# A minibinder against the RNase H type-1 domain-containing protein of Colocasia esculenta

Target sequence: MDFSLNVDGACKGNPGDCGGGGCIRDKHGTVVMAFSHFYGYGSSMLAEARALCDGLRLVELFGIRLSIINSDSMALVSSIKSGRCPSWRAYHWWRDVQSTFNRNGFSLCHVYRESNQVADSLANLGCKTKENKVFWGASSLPHVCKGPLG

Starting binder sequence: MSRRRRIRERYSPEALRLLREVDEAERKLLRLMEEHPDEVDDEYKSLLKLIRRIKRILEELPPENAERKIRELSNILAQAKKQIREIERRRQ

Folding the sequences together gives this model.
Amino acid sequence: MDFSLNVDGACKGNPGDCGGGGCIRDKHGTVVMAFSHFYGYGSSMLAEARALCDGLRLVELFGIRLSIINSDSMALVSSIKSGRCPSWRAYHWWRDVQSTFNRNGFSLCHVYRESNQVADSLANLGCKTKENKVFWGASSLPHVCKGPLG
Amino acid sequence: MSRRRRIRERYSPEALRLLREVDEAERKLLRLMEEHPDEVDDEYKSLLKLIRRIKRILEELPPENAERKIRELSNILAQAKKQIREIERRRQ
Repeated sequence: MDFSLNVDGACKGNPGDCGGGGCIRDKHGTVVMAFSHFYGYGSSMLAEARALCDGLRLVELFGIRLSIINSDSMALVSSIKSGRCPSWRAYHWWRDVQSTFNRNGFSLCHVYRESNQVADSLANLGCKTKENKVFWGASSLPHVCKGPLG
Repeated sequence: MSRRRRIRERYSPEALRLLREVDEAERKLLRLMEEHPDEVDDEYKSLLKLIRRIKRILEELPPENAERKIRELSNILAQAKKQIREIERRRQ
């Protein structure tokens, strides 16, 4: 059984206070795990790259097999597929993401923001709370982060 | 070769410390759940499942390349322990 990962970065300004979020779903679309992170001052691209990096680290740590990873950042998706880092400031996280994709057979896909609402809400939560949290199970998500499928 | 010596060689001091912290956090959360059964909600259950998953991962962690994962697990456990302390404060 393979899982999906959706990630998103958020910033209050570009640059500004940034956060990241992600959620992991089973084959039925049920959230099994999620995170909300605060990244501090940065750019939107930095937040997107960090959120993807953090999501990949979390699934690896917890032994979750992914088949697909979704981001609503076309710039990030394109950069990983082309092998061209979009920003020196993001290089550390971008390089780790690239290495992980080179070692694994999961797919990276662009999705529209309307299909990524849970991850977006978690990223914004990180910006607002300025805290890092991991959630286990859909019922543990804050109410504002609960979407139909996200 | 003693059994105690093999256990020590299998786990680093950092891993053993983290295992003790995981056990302590689990016991504290279970005590809070027992003392306040009408207040047990998804927050408590989610924390308990997370702590137990961390323990399982740590117990099965291969010794090679373990340092990064131990650090990452330690960071996640610290977040969970903070949440447990916040729950405890709300009960006072």

All structures and binding effects described here are computational predictions rather than measurements.

## Leucine 50 to arginine

Binder Leu50, in helix 2, rests against target Phe62. For this binder, changing it to arginine is predicted to be roughly binding-neutral, and the starting design is retained. Arg50 lies against target Trp136 instead, so one aromatic contact may simply replace another.

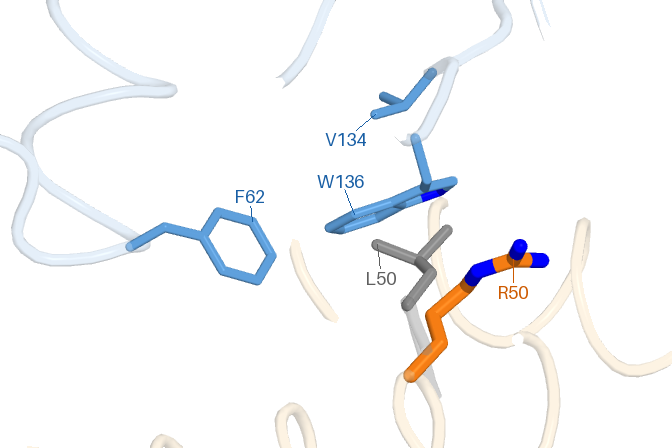
Leucine 50 to arginine near target Phe62, Val134 and Trp136, with the old side chain gray, the new one orange and target residues blue. Dashes in these pictures mark polar contacts in a single prediction; the description keeps to bonds found in a majority of the models.

## Proline 63 to glutamate

Binder Pro63 sits in a loop and has no lasting target contact. With glutamate here, predicted affinity stays about where it was, and the change is not kept. Glu63 also stays clear of the target, which probably explains the indifference.

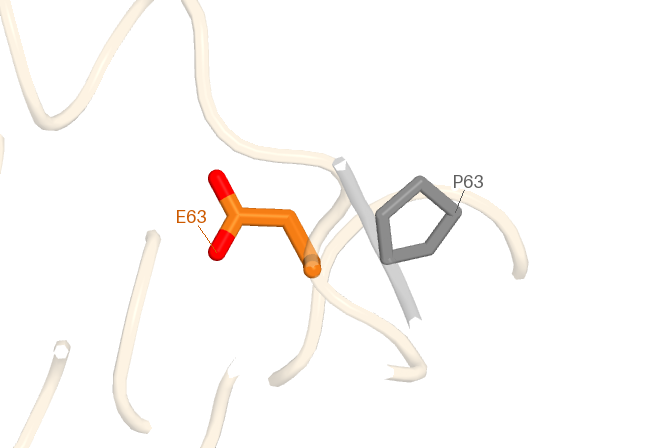
Proline 63 to glutamate, with the old binder overlaid on the new pose and no target residue near enough to draw.

## Arginine 68 to lysine and leucine 73 to tyrosine

In binder helix 3, Arg68 lies near the like-charged target Arg57, and Leu73 contacts target Leu61. If both changes go ahead, the starting design is predicted to remain the far better binder. The variant cannot be placed reliably on the target. Lysine preserves the positive charge and tyrosine may crowd Leu61, but their effects cannot be separated.

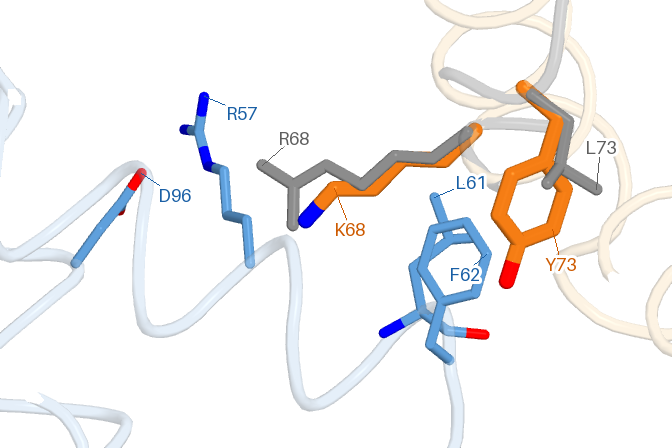
Arginine 68 to lysine and leucine 73 to tyrosine, overlaid on the earlier pose beside target Arg57, Leu61 and Phe62.

## Arginine 68 to asparagine and isoleucine 76 to leucine

Binder Arg68 neighbors target Arg57, while Ile76, also in helix 3, meets target Phe62 and Val134. For this binder, the pair of changes is predicted to hinder binding and is dropped. Asn68 makes no persistent contact, and Leu76 keeps both partners. Removing a like-charge pairing is thus not enough, perhaps because leucine's different branching fits less well or arginine contributes more than charge.

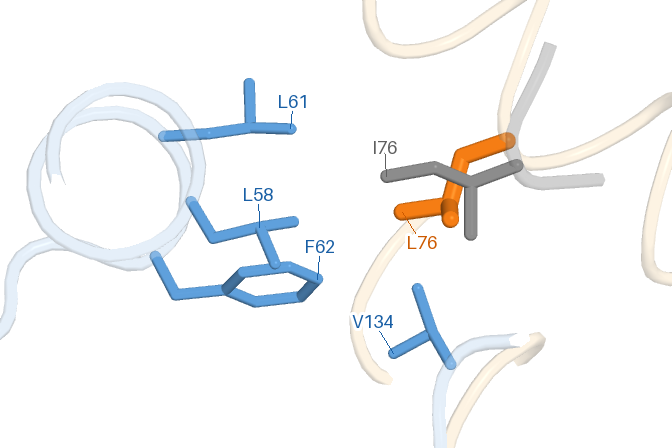
Isoleucine 76 to leucine among target Leu58, Leu61, Phe62 and Val134.

## Serine 46 to aspartate

Binder Ser46, in helix 2, hydrogen-bonds to the backbone of target Trp136. With aspartate here, predicted affinity rises, and this variant becomes the best design so far. Asp46 lies against Trp136 and hydrogen-bonds to target Ser139. Binder Leu47 and Gln79 also gain contact with Trp136, and binder Ile54 with target Phe62. A carboxylate is a good acceptor for a serine hydroxyl, and this bond may seat the binder more closely.

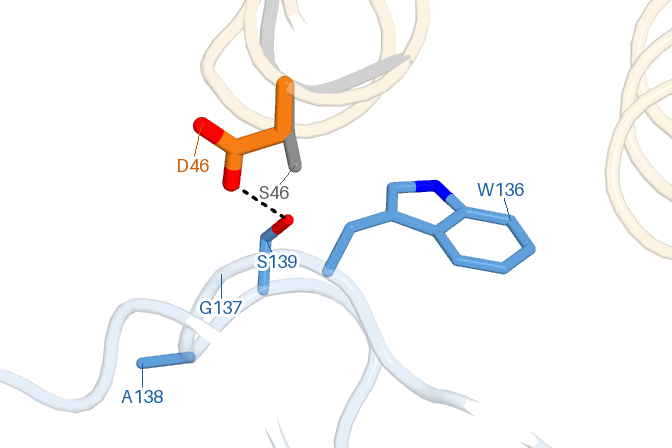
Serine 46 to aspartate beside target Trp136, Gly137, Ala138 and Ser139, with the old binder overlaid on the new pose.

## Arginine 53 to proline

Binder Arg53, in helix 2, lies against target Phe62 and hydrogen-bonds to its backbone. If proline replaces it, the best design so far is expected to remain the better binder. Pro53 still touches Phe62 but cannot donate the hydrogen bond, and it probably strains the helix. Binder Lys69 gains a salt bridge to target Glu60, but binder Ala80 loses its contact with target Trp136, and Gln83 its hydrogen bond to that residue.

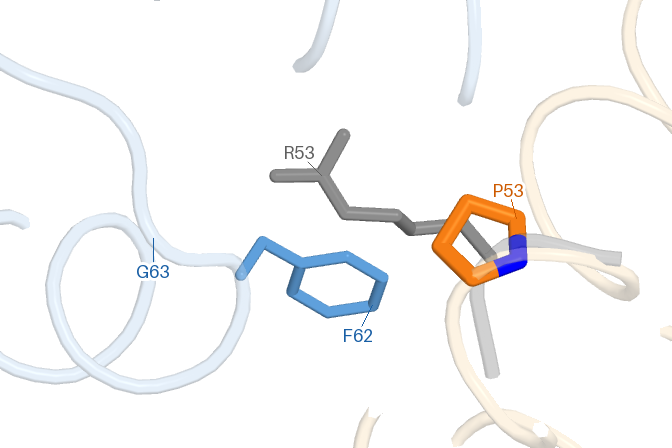
Arginine 53 to proline beside target Phe62 and Gly63.

## Glutamate 43 to aspartate

Binder Glu43, in helix 2, only grazes target Ser139. For this binder, shortening it to aspartate is predicted to hinder binding, so glutamate stays. Asp43 hydrogen-bonds to Ser139, binder Lys69 pairs with target Glu60, and binder Gln79 meets target Val134. However, binder Gln83 loses its hydrogen bond to target Trp136, which may outweigh these gains.

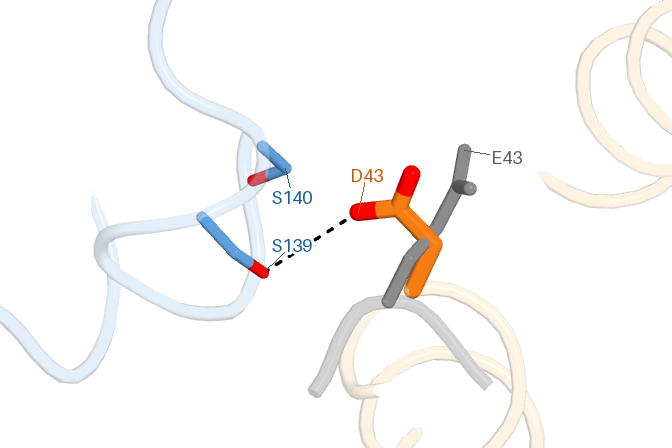
Glutamate 43 to aspartate near target Ser139 and Ser140.

## Isoleucine 57 to tryptophan

Binder Ile57, in helix 2, sits against target Phe62. With tryptophan here, predicted affinity falls sharply, and the variant is discarded. No dependable binding arrangement emerges. The indole ring is probably too bulky for a space that suits a compact aliphatic side chain.

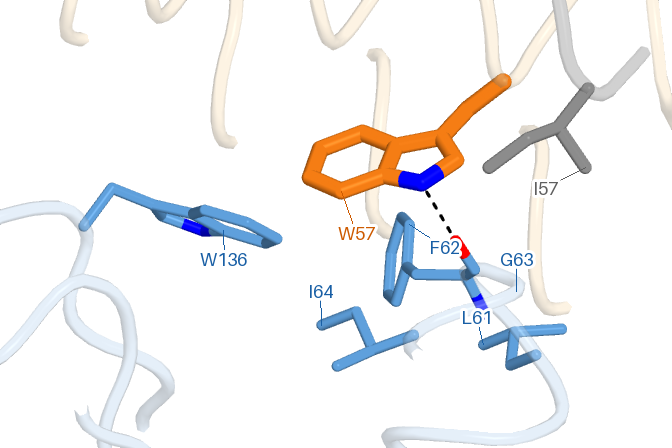
Isoleucine 57 to tryptophan near target Leu61, Phe62, Gly63 and Ile64.

## Leucine 50 to phenylalanine and isoleucine 76 to arginine

Binder Leu50 now touches target Phe62 and Trp136, while binder Ile76 touches target Phe62 and Val134. If both changes go ahead, the best design so far is predicted to bind far better than the variant. The modelled placement becomes uncertain. Burying arginine's charge among nonpolar residues is a plausible cause, though the larger ring at position 50 may contribute.

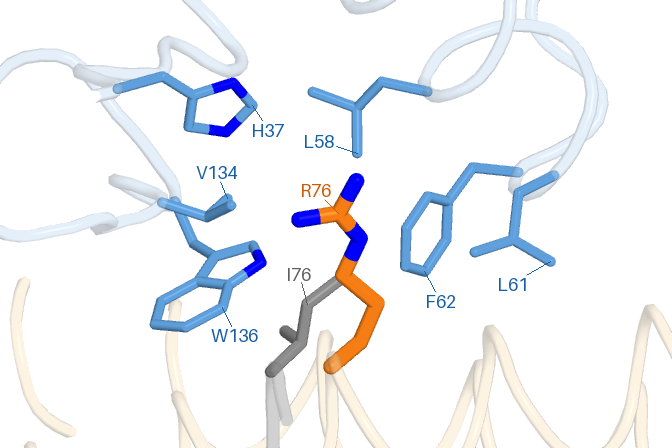
Isoleucine 76 to arginine among target Leu58, Leu61, Phe62, Val134 and Trp136.

## Leucine 50 to tyrosine and glutamine 83 to tryptophan

Binder Leu50 spans target Phe62 and Trp136, and Gln83, in helix 3, touches and hydrogen-bonds to Trp136. For this binder, the two changes are predicted to hinder binding severely, and neither is kept. Tyr50 leaves Phe62, contacts target Met33 and Trp136, and hydrogen-bonds to the backbone of target Val32. Trp83 meets target Trp136 and Ser140 without the former hydrogen bond, while binder Ile76 shifts from target Val134 to Trp136. Together, the large rings seem to displace the binder from its earlier fit.

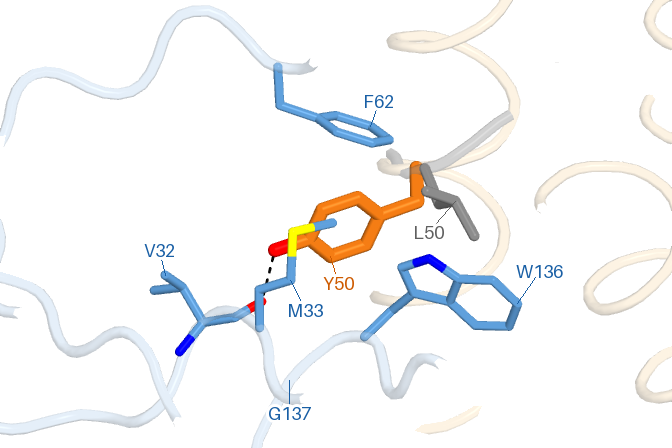
Leucine 50 to tyrosine near target Val32, Met33, Phe62 and Trp136.

## Leucine 50 to glutamine and arginine 68 to glutamine

Binder Leu50 contacts target Phe62 and Trp136, and binder Arg68 sits near target Arg57. With glutamine at both positions, predicted affinity drops steeply, and the variant is set aside. Its position on the target is poorly defined. Lost nonpolar contact at position 50 may matter, but arginine was tolerated there in the starting design, so polarity alone is an incomplete explanation.

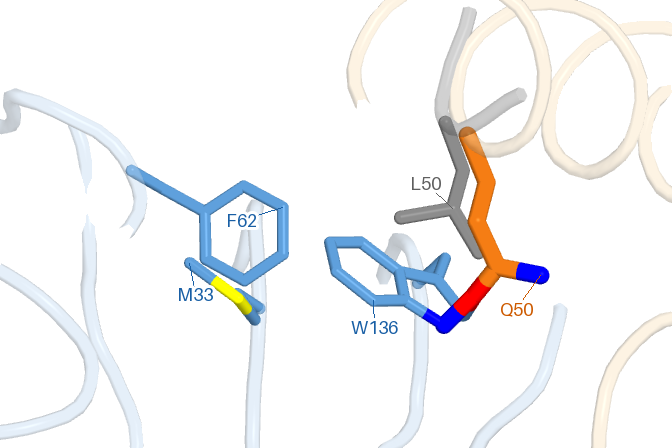
Leucine 50 to glutamine near target Met33, Phe62 and Trp136.

## Glutamate 43 to isoleucine

Binder Glu43 makes only marginal contact with target Ser139. If isoleucine takes its place, the best design so far is expected to remain the stronger binder. Ile43 likewise just brushes Ser139, while binder Gln83 loses both its hydrogen bond and its close contact with target Trp136. Aspartate also cost that bond, suggesting that Glu43 supports this edge of the interface indirectly.

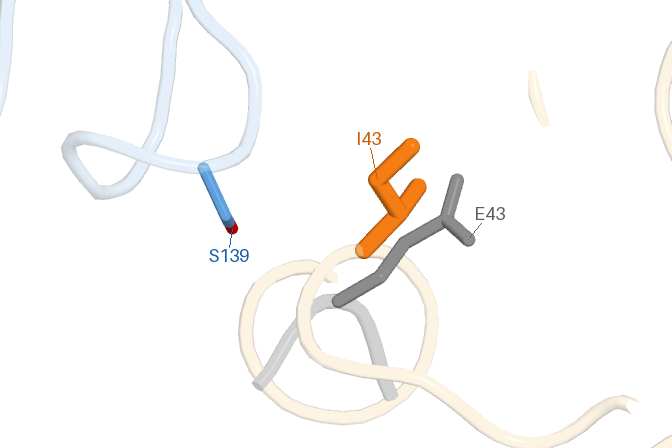
Glutamate 43 to isoleucine beside target Ser139.

## Isoleucine 54 to methionine and glutamine 79 to tyrosine

Binder Ile54, in helix 2, contacts target Phe62. Binder Gln79, in helix 3, lies against target Lys133 and Trp136 and hydrogen-bonds to the backbone of target Val134. For this binder, the combined changes are predicted to hinder binding greatly and are dropped. No trustworthy pose is found. Tyrosine may be unable to reproduce the amide's bond to the target strand, although methionine could share responsibility.

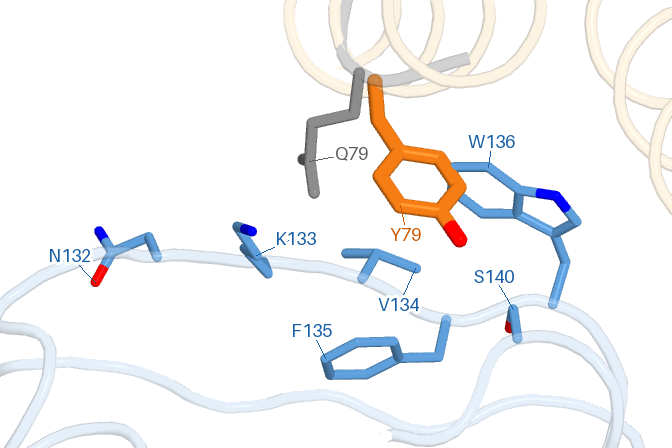
Glutamine 79 to tyrosine, overlaid on the earlier pose beside target Lys133, Val134 and Trp136.

## Glutamate 72 to proline and leucine 73 to histidine

In binder helix 3, Glu72 lightly touches target Arg57 and Leu61, and Leu73 contacts target Leu61 and Phe62. With both changes, predicted affinity falls a long way, and neither is retained. The complex has no reliable geometry. Proline may disrupt the helix, and histidine brings a polar ring to a nonpolar patch; either could be responsible.

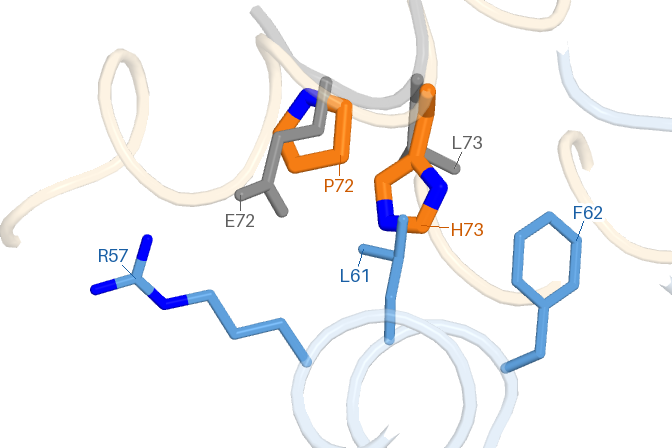
Glutamate 72 to proline and leucine 73 to histidine, overlaid on the earlier pose beside target Arg57, Leu61 and Phe62.

## Tyrosine 44 to phenylalanine and glutamate 72 to methionine

Binder Tyr44, in helix 2, has no stable target contact, and binder Glu72 skims target Arg57 and Leu61. If both changes go ahead, the best design so far is predicted to be outperformed, and this variant replaces it. Phe44 remains out of contact, whereas Met72 settles against target Arg57, Leu58 and Leu61. Binder Ile57 gains contact with target Leu61, and binder Arg68 with target Arg57. Binder Asp46 and Leu47 lose contact with target Trp136, and binder Ile54 with target Phe62. Methionine's flexible, nonpolar chain plausibly suits the leucine patch, but neither change is tested alone.

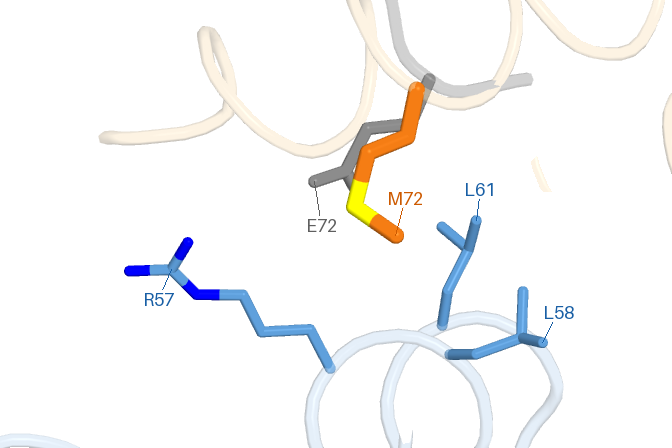
Glutamate 72 to methionine beside target Arg57, Leu58 and Leu61.

## Lysine 69 to phenylalanine

Binder Lys69, in helix 3, lies along target Glu60 and Leu61 and forms a salt bridge with Glu60. For this binder, phenylalanine here is predicted to hinder binding strongly, so lysine stays. Phe69 touches both residues but cannot pair with the charge. Binder Arg68 takes over the salt bridge and loses its packing against target Arg57. New contacts from binder Asp46 to target Trp136 and binder Gln79 to target Val134 apparently do not compensate.

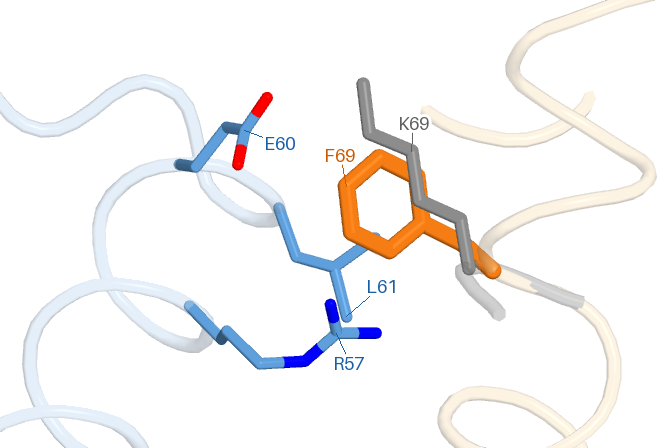
Lysine 69 to phenylalanine near target Arg57, Glu60 and Leu61.

## The resulting design and the target's preferences

The best design overall carries serine 46 to aspartate, tyrosine 44 to phenylalanine and glutamate 72 to methionine. It is predicted to bind far better than the starting design, with a confidently modelled interface.

Final binder sequence: MSRRRRIRERYSPEALRLLREVDEAERKLLRLMEEHPDEVDDEFKDLLKLIRRIKRILEELPPENAERKIRMLSNILAQAKKQIREIERRRQ

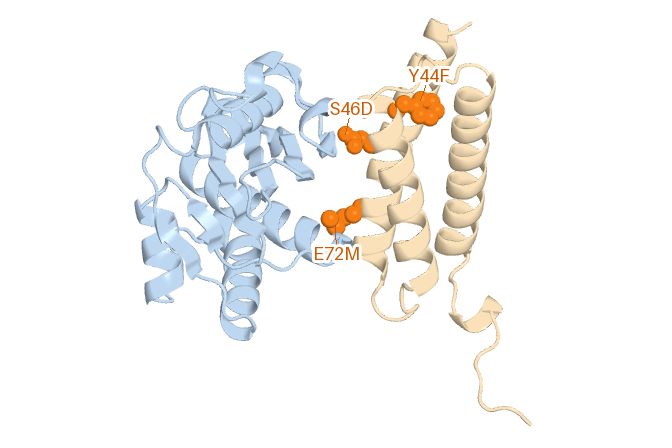
The final complex, with the target pale blue, the binder pale orange and side chains that differ from the start as orange spheres.

The predictions favor aliphatic side chains over the target's nonpolar surface of Leu58, Leu61, Phe62, Val134 and Trp136, supplied by binder Leu50, Ile57, Met72, Leu73 and Ile76. Around this core they favor specific polar partners from the binder: Asp46 for target Ser139, Lys69 for target Glu60, and Arg53 and Gln79 for the backbones of target Phe62 and Val134, respectively. Binder Glu43 and Arg68 appear worth keeping, despite the former's marginal contact and the latter's like-charged neighbor.

The predictions disfavor large rings at binder positions 57 and 69 and proline in the contacting helices. Aromatic residues at 50, 73, 79 and 83, and a charge at 76, also look risky, although that evidence comes only from paired changes.